# Fitting a helical minibinder to mouse transcriptional adaptor 2-like

This site on mouse transcriptional adaptor 2-like posed a problem of mixed chemistry. Small and medium-sized hydrophobic side chains lay among arginines and lysines, with an aspartate in their midst. A binder had to cover the nonpolar surface while leaving each nearby charge either a partner or access to water.

Target sequence: GSSGSSGIDSGLSPSVLMASNSGRRSAPPLNLTGLPGTEKLNEKEKELCQVVRLVPGAYLEYKSALLNECHKQGGLRLAQARALIKIDVNKTRKIYDFLIREGYITKA

Starting binder, 74 residues: NEEEEAEVMRIFEGLSEPYREILSNINNMMDVEFEKLGIPIESEEAQRLKFVVDKAFVREAAARQAAEEAAAQQ

Here is the predicted structure of the unmutated complex.
Amino acid sequence: GSSGSSGIDSGLSPSVLMASNSGRRSAPPLNLTGLPGTEKLNEKEKELCQVVRLVPGAYLEYKSALLNECHKQGGLRLAQARALIKIDVNKTRKIYDFLIREGYITKA
Amino acid sequence: NEEEEAEVMRIFEGLSEPYREILSNINNMMDVEFEKLGIPIESEEAQRLKFVVDKAFVREAAARQAAEEAAAQQ
């Protein structure tokens, strides 16, 4: 009797498939070339916008809102930042941490 | 709904780093899908959907984290 199973002896390996996929794992950083407002950003702010995928105009608007509230009350908590700019929690946290680190706002 | 937003952020702040990383990957994937559909990332529709996802995820992750801690104490 002969076995009818298909050939399972193959040269295809998971590493070959993973290599072909490795160049397209996640969304690329945002390209800022030609976007309005880019000239108003320093190098660190440009990097932030690229990583979180936020256009410079929106970033500047959010920065202004957070700075204003922080100055009014002498500090700003992350939950308050979320309520003010109303974008996803990860972008909110990254912007908040950046503004703290760069000295634009202080923690409450 | 400022109360709801504050609650979501409070739960998020209590999550361990692995759960936060998973949510970050989910949000990035959503951005890619919105682009494919021609939906601007900053649109009201995209923002609303992300908030729904953020809320559901942090509640589920917090529950699983608490269960893991309880099991480890047994």

All structures and binding outcomes described here were estimated by computation, and none was measured.

In the starting model, binder helix 1 laid M9, F12 and E13 across a patch that included target L78 and V89. Helix 2 paired D31 with target K91 and E35 with target R53, while helix 3 paired K50 with target D88 and D54 with target R82. Each round made replacements in the template, meaning the best design up to that point.

## Round 1: E5→H

The E5→H variant was assessed for binding and was predicted to hold the target about as strongly as the template. In helix 1, E5 had only grazed target R82, A83 and K86. Histidine lay against R82 and hydrogen-bonded to it, and binder E2 gained a salt bridge to target K86. These contacts brought no clear benefit, perhaps because an acid was lost beside a basic surface, and the template was kept.

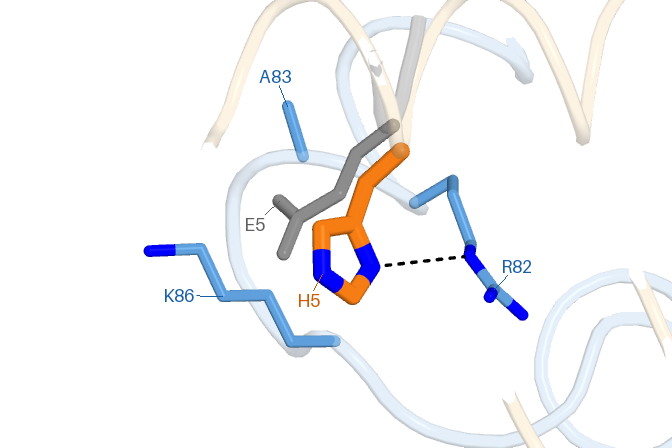
E5→H beside target R82, A83 and K86, with the old binder laid onto the new pose, the old side chain gray, the new one orange and target residues blue. Each close-up shows one of several predicted models, with close polar atoms joined by dashes; a bond that most other predictions lack is treated as absent in the text.

## Round 2: E5→Y and D31→Y

Together, E5→Y and D31→Y were predicted to destabilize the complex. The variant could not be placed reliably, so neither tyrosine had contacts to interpret. Losing the salt bridge from binder D31 to target K91 was a plausible cost, but its effect could not be separated from that of a bulky ring at position 5. Both replacements were dropped.

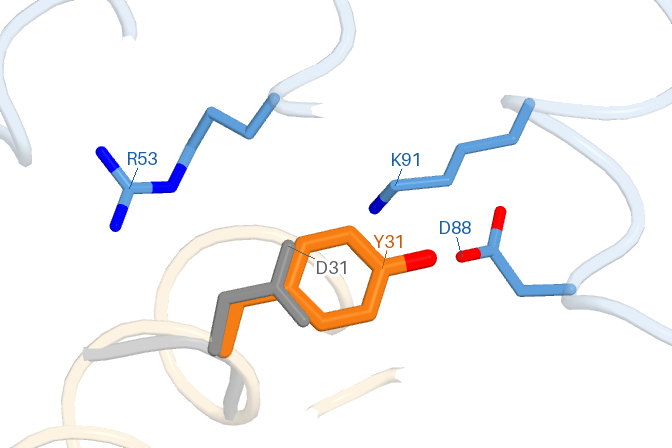
D31→Y near target R53, D88 and K91, with the variant laid onto the earlier pose.

## Round 3: R20→L and E42→L

Next to the template, the variant with R20→L and E42→L was predicted to bind worse. R20, in helix 2, had rested against target R93 despite their like charges, while E42, in a binder loop, had brushed target L54, V55, A58 and Y62. No dependable binding arrangement emerged with the two leucines, and either could have been responsible. The template stood.

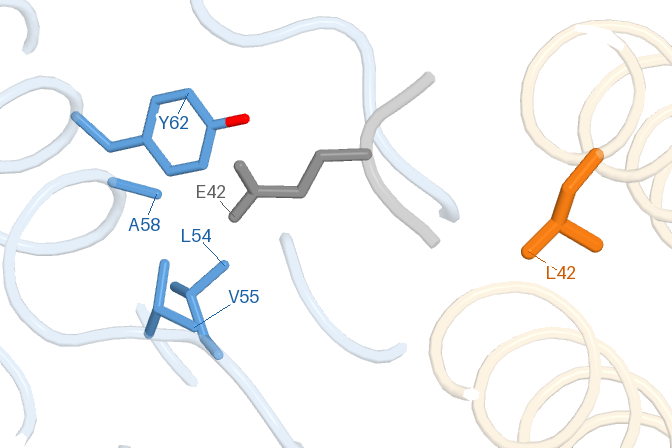
E42→L near target L54, V55, A58 and Y62, with the variant superposed on the earlier pose.

## Round 4: R20→L

The computed effect of R20→L alone was detrimental. The binder's position again became uncertain, so this replacement was enough to do harm without the loop change. Removing a positive charge beside target R93 might have looked helpful, but arginines can stack their flat guanidinium groups, and that contact may have outweighed the repulsion. R20 stayed.

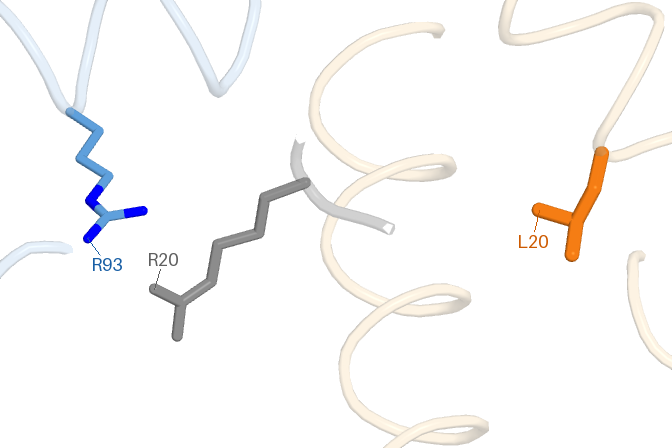
R20→L beside target R93, with the variant laid onto the earlier pose.

## Round 5: F12→K

Variant F12→K behaved in the prediction as a compromised binder and was set aside. The phenylalanine in helix 1 had covered target V89 and R93, whereas the lysine variant found no convincing placement. Lysine probably made a poor cover for the valine, and it would have brought a positive charge toward the arginine.

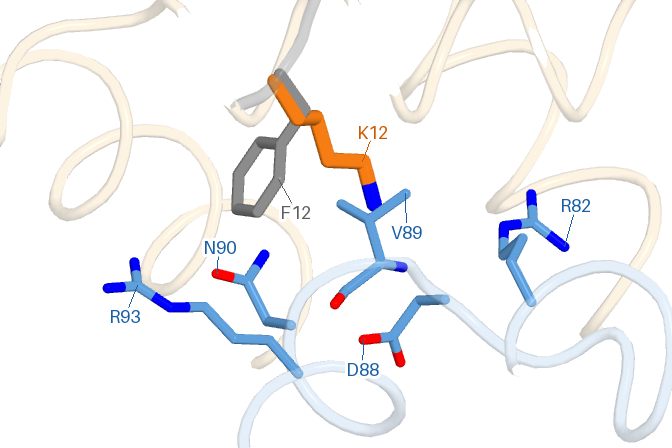
F12→K among target R82, D88, V89, N90 and R93, with the variant superposed on the earlier pose.

## Round 6: D31→E

When D31→E was assessed, its predicted binding was about as strong as the template's. The longer acid in helix 2 kept the salt bridge to target K91 and added one to target R53, but it also came near the negative charge of target D88. Attraction and repulsion may have roughly cancelled. D31 was retained.

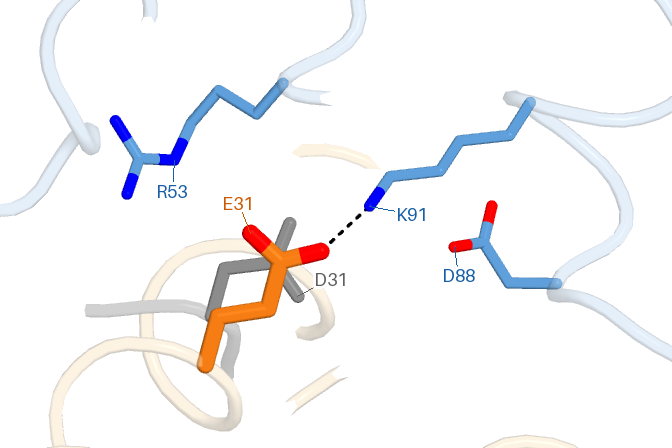
D31→E with target R53, D88 and K91.

## Round 7: E2→Q

E2→Q left the computed stability of the complex essentially unchanged. E2, near the start of helix 1, had made no persistent contact with the target. Glutamine settled against target A83, and binder A6 gained contact with target A79, but these small peripheral additions apparently counted for little. The replacement was not carried forward.

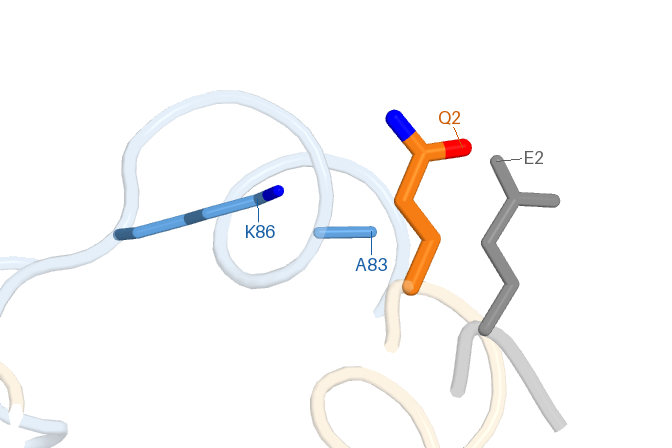
E2→Q with target A83 and K86.

## Round 8: D54→H

Compared with the template, the D54→H variant was expected to bind worse. From helix 3, the aspartate had formed a salt bridge to target R82, hydrogen-bonded to the backbone of target V89 and lain against that valine. With histidine, the model gave no trustworthy orientation. A largely neutral ring probably could not serve both an arginine and a backbone amide as a carboxylate could, and the variant was discarded.

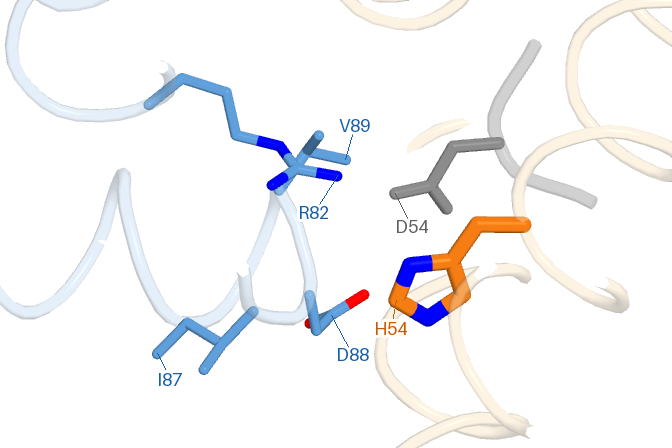
D54→H with target R82, I87, D88 and V89.

## Round 9: R20→I

The predicted effect of R20→I on binding was detrimental. As with leucine, the arginine that had lain against target R93 was gone and the binder's placement was unresolved. Two aliphatic residues had now fared alike, suggesting that hydrophobicity could not substitute for arginine's reach or polar head. The template was unchanged.

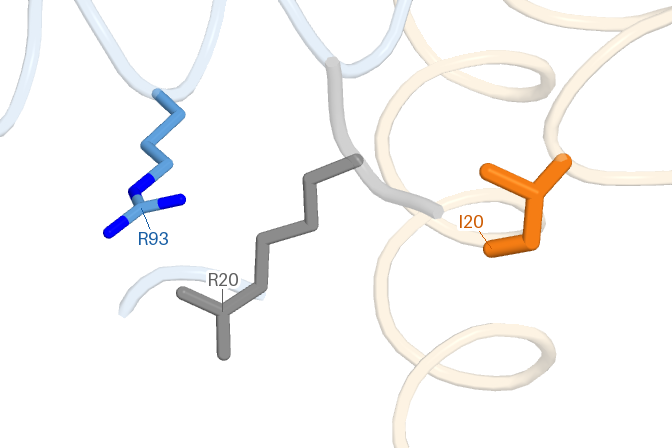
R20→I beside target R93, with the variant laid onto the earlier pose.

## Round 10: E2→I

Variant E2→I was modelled as a binder roughly equivalent to the template. Where glutamate had lacked a steady partner, isoleucine only skimmed target A83. It presumably buried too little surface at this end of helix 1 to matter, and it was not adopted.

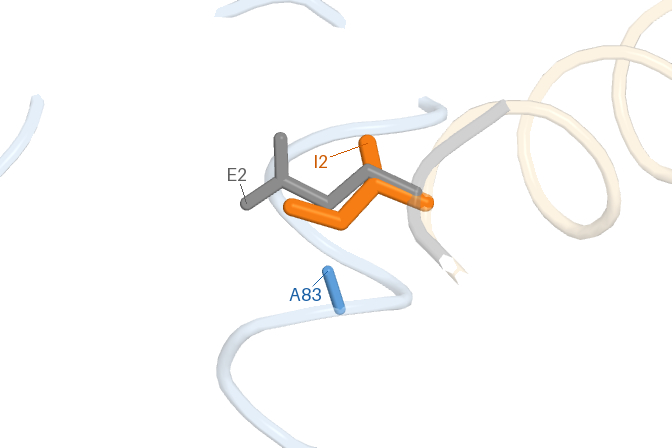
E2→I near target A83, with the old binder superposed on the new pose.

## Round 11: E2→A

Assessed for binding, the E2→A variant was predicted to be about as strong as the template. Neither glutamate nor alanine held a lasting contact with the target. With an amide, a branched hydrocarbon and a methyl group all tolerated, binder position 2 appeared to contribute little. The starting design remained the template.

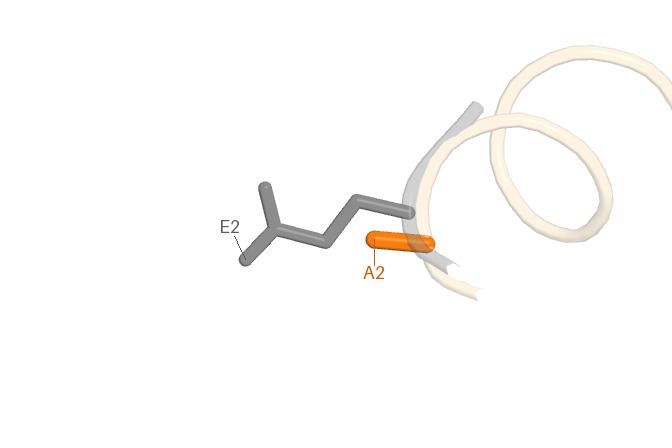
E2→A, with the old binder laid onto the new pose and no target residue close enough to draw.

## Round 12: N28→E and D54→E

N28→E and D54→E together were predicted to stabilize the complex greatly, and the variant became the template. In helix 2, N28 had had no regular partner, and E28 made only glancing contact with target S26 and K94. E54 preserved the aspartate's salt bridge to target R82 and both its interactions with target V89, and it now also pressed against target D88 despite the shared charge.

Elsewhere, binder N27 gained a hydrogen bond to target N90, and binder E2 and E5 settled against target A83 and R82, respectively. Binder F12 lost its contact with target R93. The longer acid at position 54 may have let the helices seat better, or the added charge at 28 may have suited the basic surface. Neither replacement was tried alone, so the credit belonged to the pair.

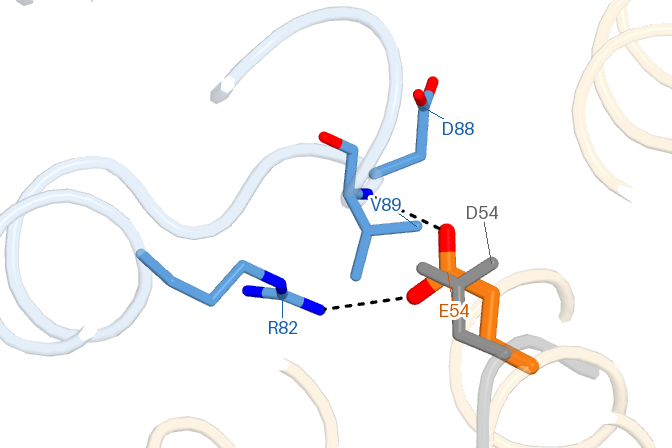
D54→E with target R82, D88 and V89, the old binder superposed on the new pose.

## Round 13: E54→L

Next to the new template, the E54→L variant was predicted to bind far worse. Leucine could offer neither the salt bridge to target R82 nor the hydrogen bond to the backbone of target V89, and no reliable complex was obtained. Taken with the histidine result, this pointed to a need for a carboxylate at this position. E54 was kept.

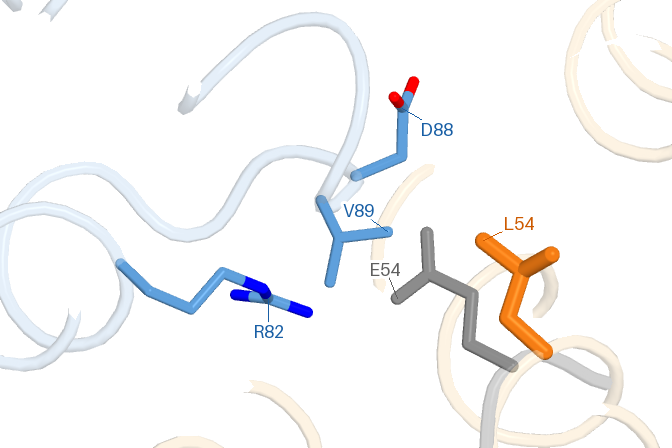
E54→L near target R82, D88 and V89, with the variant laid onto the earlier pose.

## Round 14: A6→E

The modelled effect of A6→E on binding was favorable, and the replacement entered the template. Glutamate lay against target A79 just as alanine had, while its helix 1 neighbor E5 exchanged packing against target K86 for target A83. These modest changes did not clearly explain the gain. An extra negative charge near a basic stretch of the target may have helped.

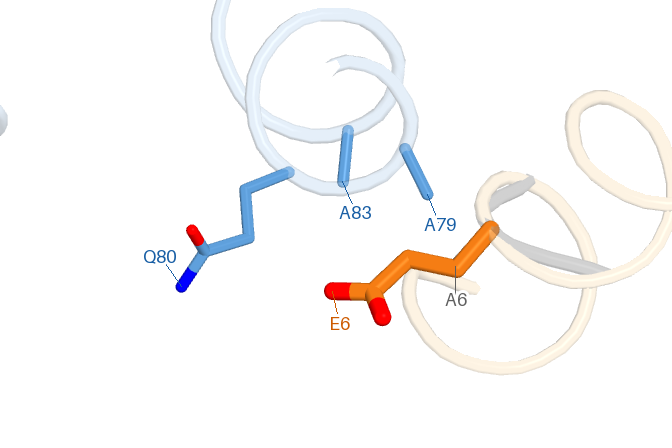
A6→E near target A79, Q80 and A83, with the old binder laid onto the new pose.

## Round 15: L49→E

Variant L49→E behaved computationally as a severely compromised binder and was dropped. Neither side chain at this helix 3 position made steady contact with the target, yet the binder shifted. Binder E2 and E5 came away from target A83, and E5 from target R82, while binder S24 and F57 met target N90 and M18, respectively. The damage was probably indirect: leucine may have supported the packing between the binder's own helices, which a charge would disturb.

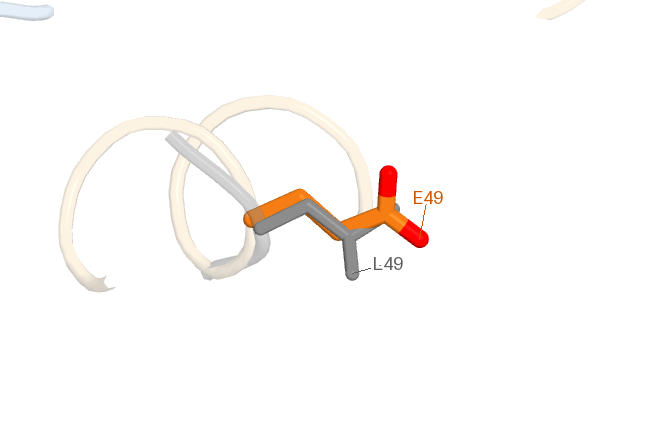
L49→E, with the old binder superposed on the new pose and no target residue near enough to show.

## Round 16: R10→I

On assessment, the R10→I variant was predicted to bind more strongly than the template, and it took over that role. Arginine had scarcely reached target A79 from helix 1, whereas isoleucine sat against it. Binder E6 also gained contact with target Q80, and binder E13 formed a salt bridge to target R93. A nonpolar side chain likely suited the alanine's methyl group, and removing a positive charge may have eased the approach to this basic face.

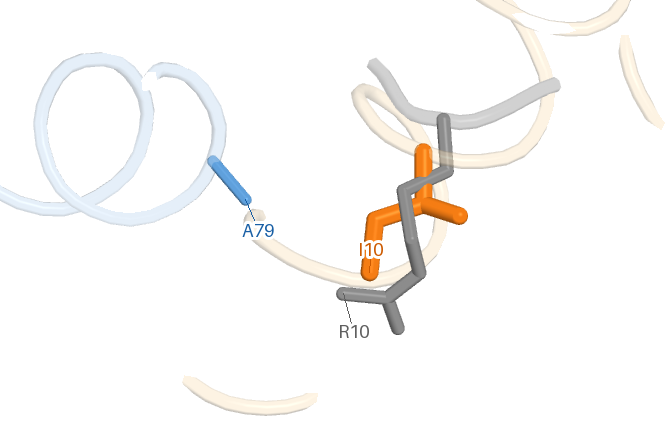
R10→I beside target A79.

## Round 17: F12→Y

F12→Y was predicted to destabilize the complex markedly. Tyrosine kept the phenylalanine's contact with target V89 and added target L78, while binder S24 and V32 picked up target N90 and A27, respectively. However, the start of helix 1 loosened, with E2 and E5 leaving target A83 and E6 leaving target A79. The hydroxyl may have been costly to bury on a nonpolar patch, or may have nudged the helix aside. Phenylalanine stayed.

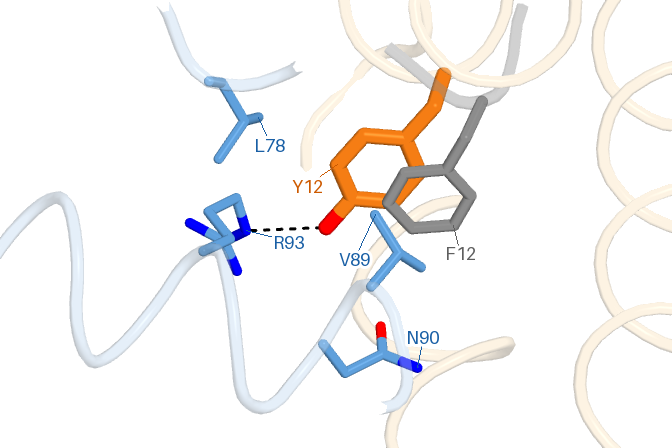
F12→Y with target L78, V89, N90 and R93.

## Round 18: M9→V

Relative to the template, the M9→V variant was predicted to bind far worse. Methionine had stretched from helix 1 across target L78, A79, R82, V89 and T92, but valine fell short of V89 and T92. The binder moved, losing the packing of E2 and E5 on target A83 and of E5 on target R82. New contacts from binder F12 to target R93 and binder S24 to target N90 did not compensate. A short, branched side chain apparently could not fill the space that flexible methionine had occupied, and M9 was retained.

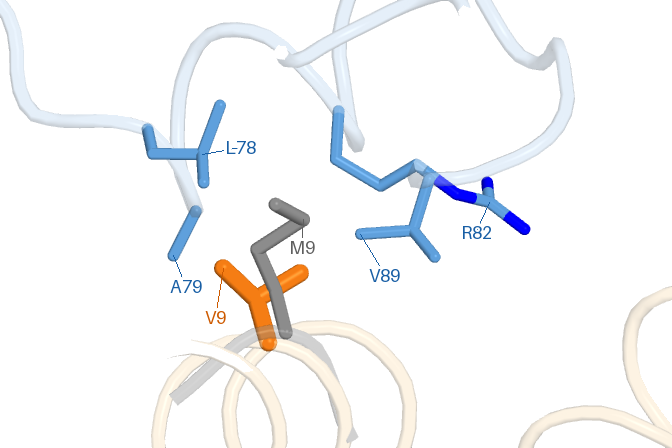
M9→V near target L78, A79, R82 and V89, with the old binder laid onto the new pose.

## The resulting design

The best design overall was the template from round 16, which carried A6→E, R10→I, N28→E and D54→E. It was predicted to bind far better than the starting design, and its interface was modelled with confidence.

Final sequence: NEEEEEEVMIIFEGLSEPYREILSNINEMMDVEFEKLGIPIESEEAQRLKFVVEKAFVREAAARQAAEEAAAQQ

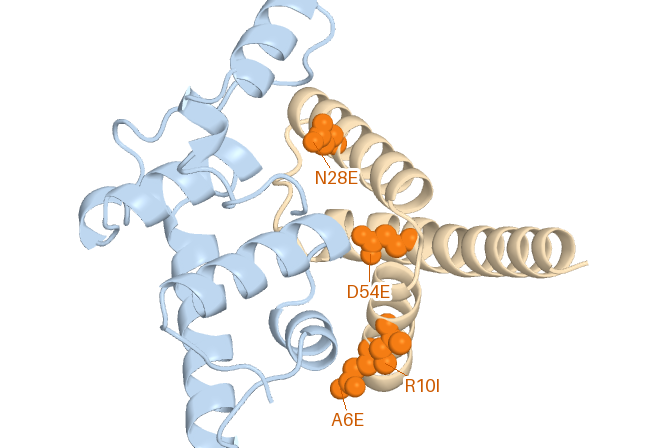
The whole final complex, with the target pale blue, the binder pale orange and the side chains that differ from the start as orange spheres.

## What this target wants from a binder

The predictions favored a closely fitted nonpolar face on binder helix 1: a long, flexible methionine at 9 reaching target V89 and T92, phenylalanine at 12 over target V89, and isoleucine at 10 against target A79. On helix 3, they favored a carboxylate at 54 that engaged both target R82 and the backbone of target V89. The best design used glutamate there, although its advantage over aspartate was seen only together with binder E28.

Around this center, the favored design matched the target's basic residues with acids. Binder E5, E6, E13, D31 and E35 paired with target K86, R77, R93, K91 and R53, respectively, while binder K50 answered target D88. Either acid served at binder position 31, histidine was tolerated at 5, and position 2 accepted everything tried.

The predictions argued against shortening binder M9, putting a positive charge or a hydroxyl at position 12, or removing the acid at 54. They also favored keeping two binder residues that looked dispensable: R20, which outperformed aliphatic replacements despite facing another arginine, and L49, where an acid was very costly even though the position made no steady contact with the target.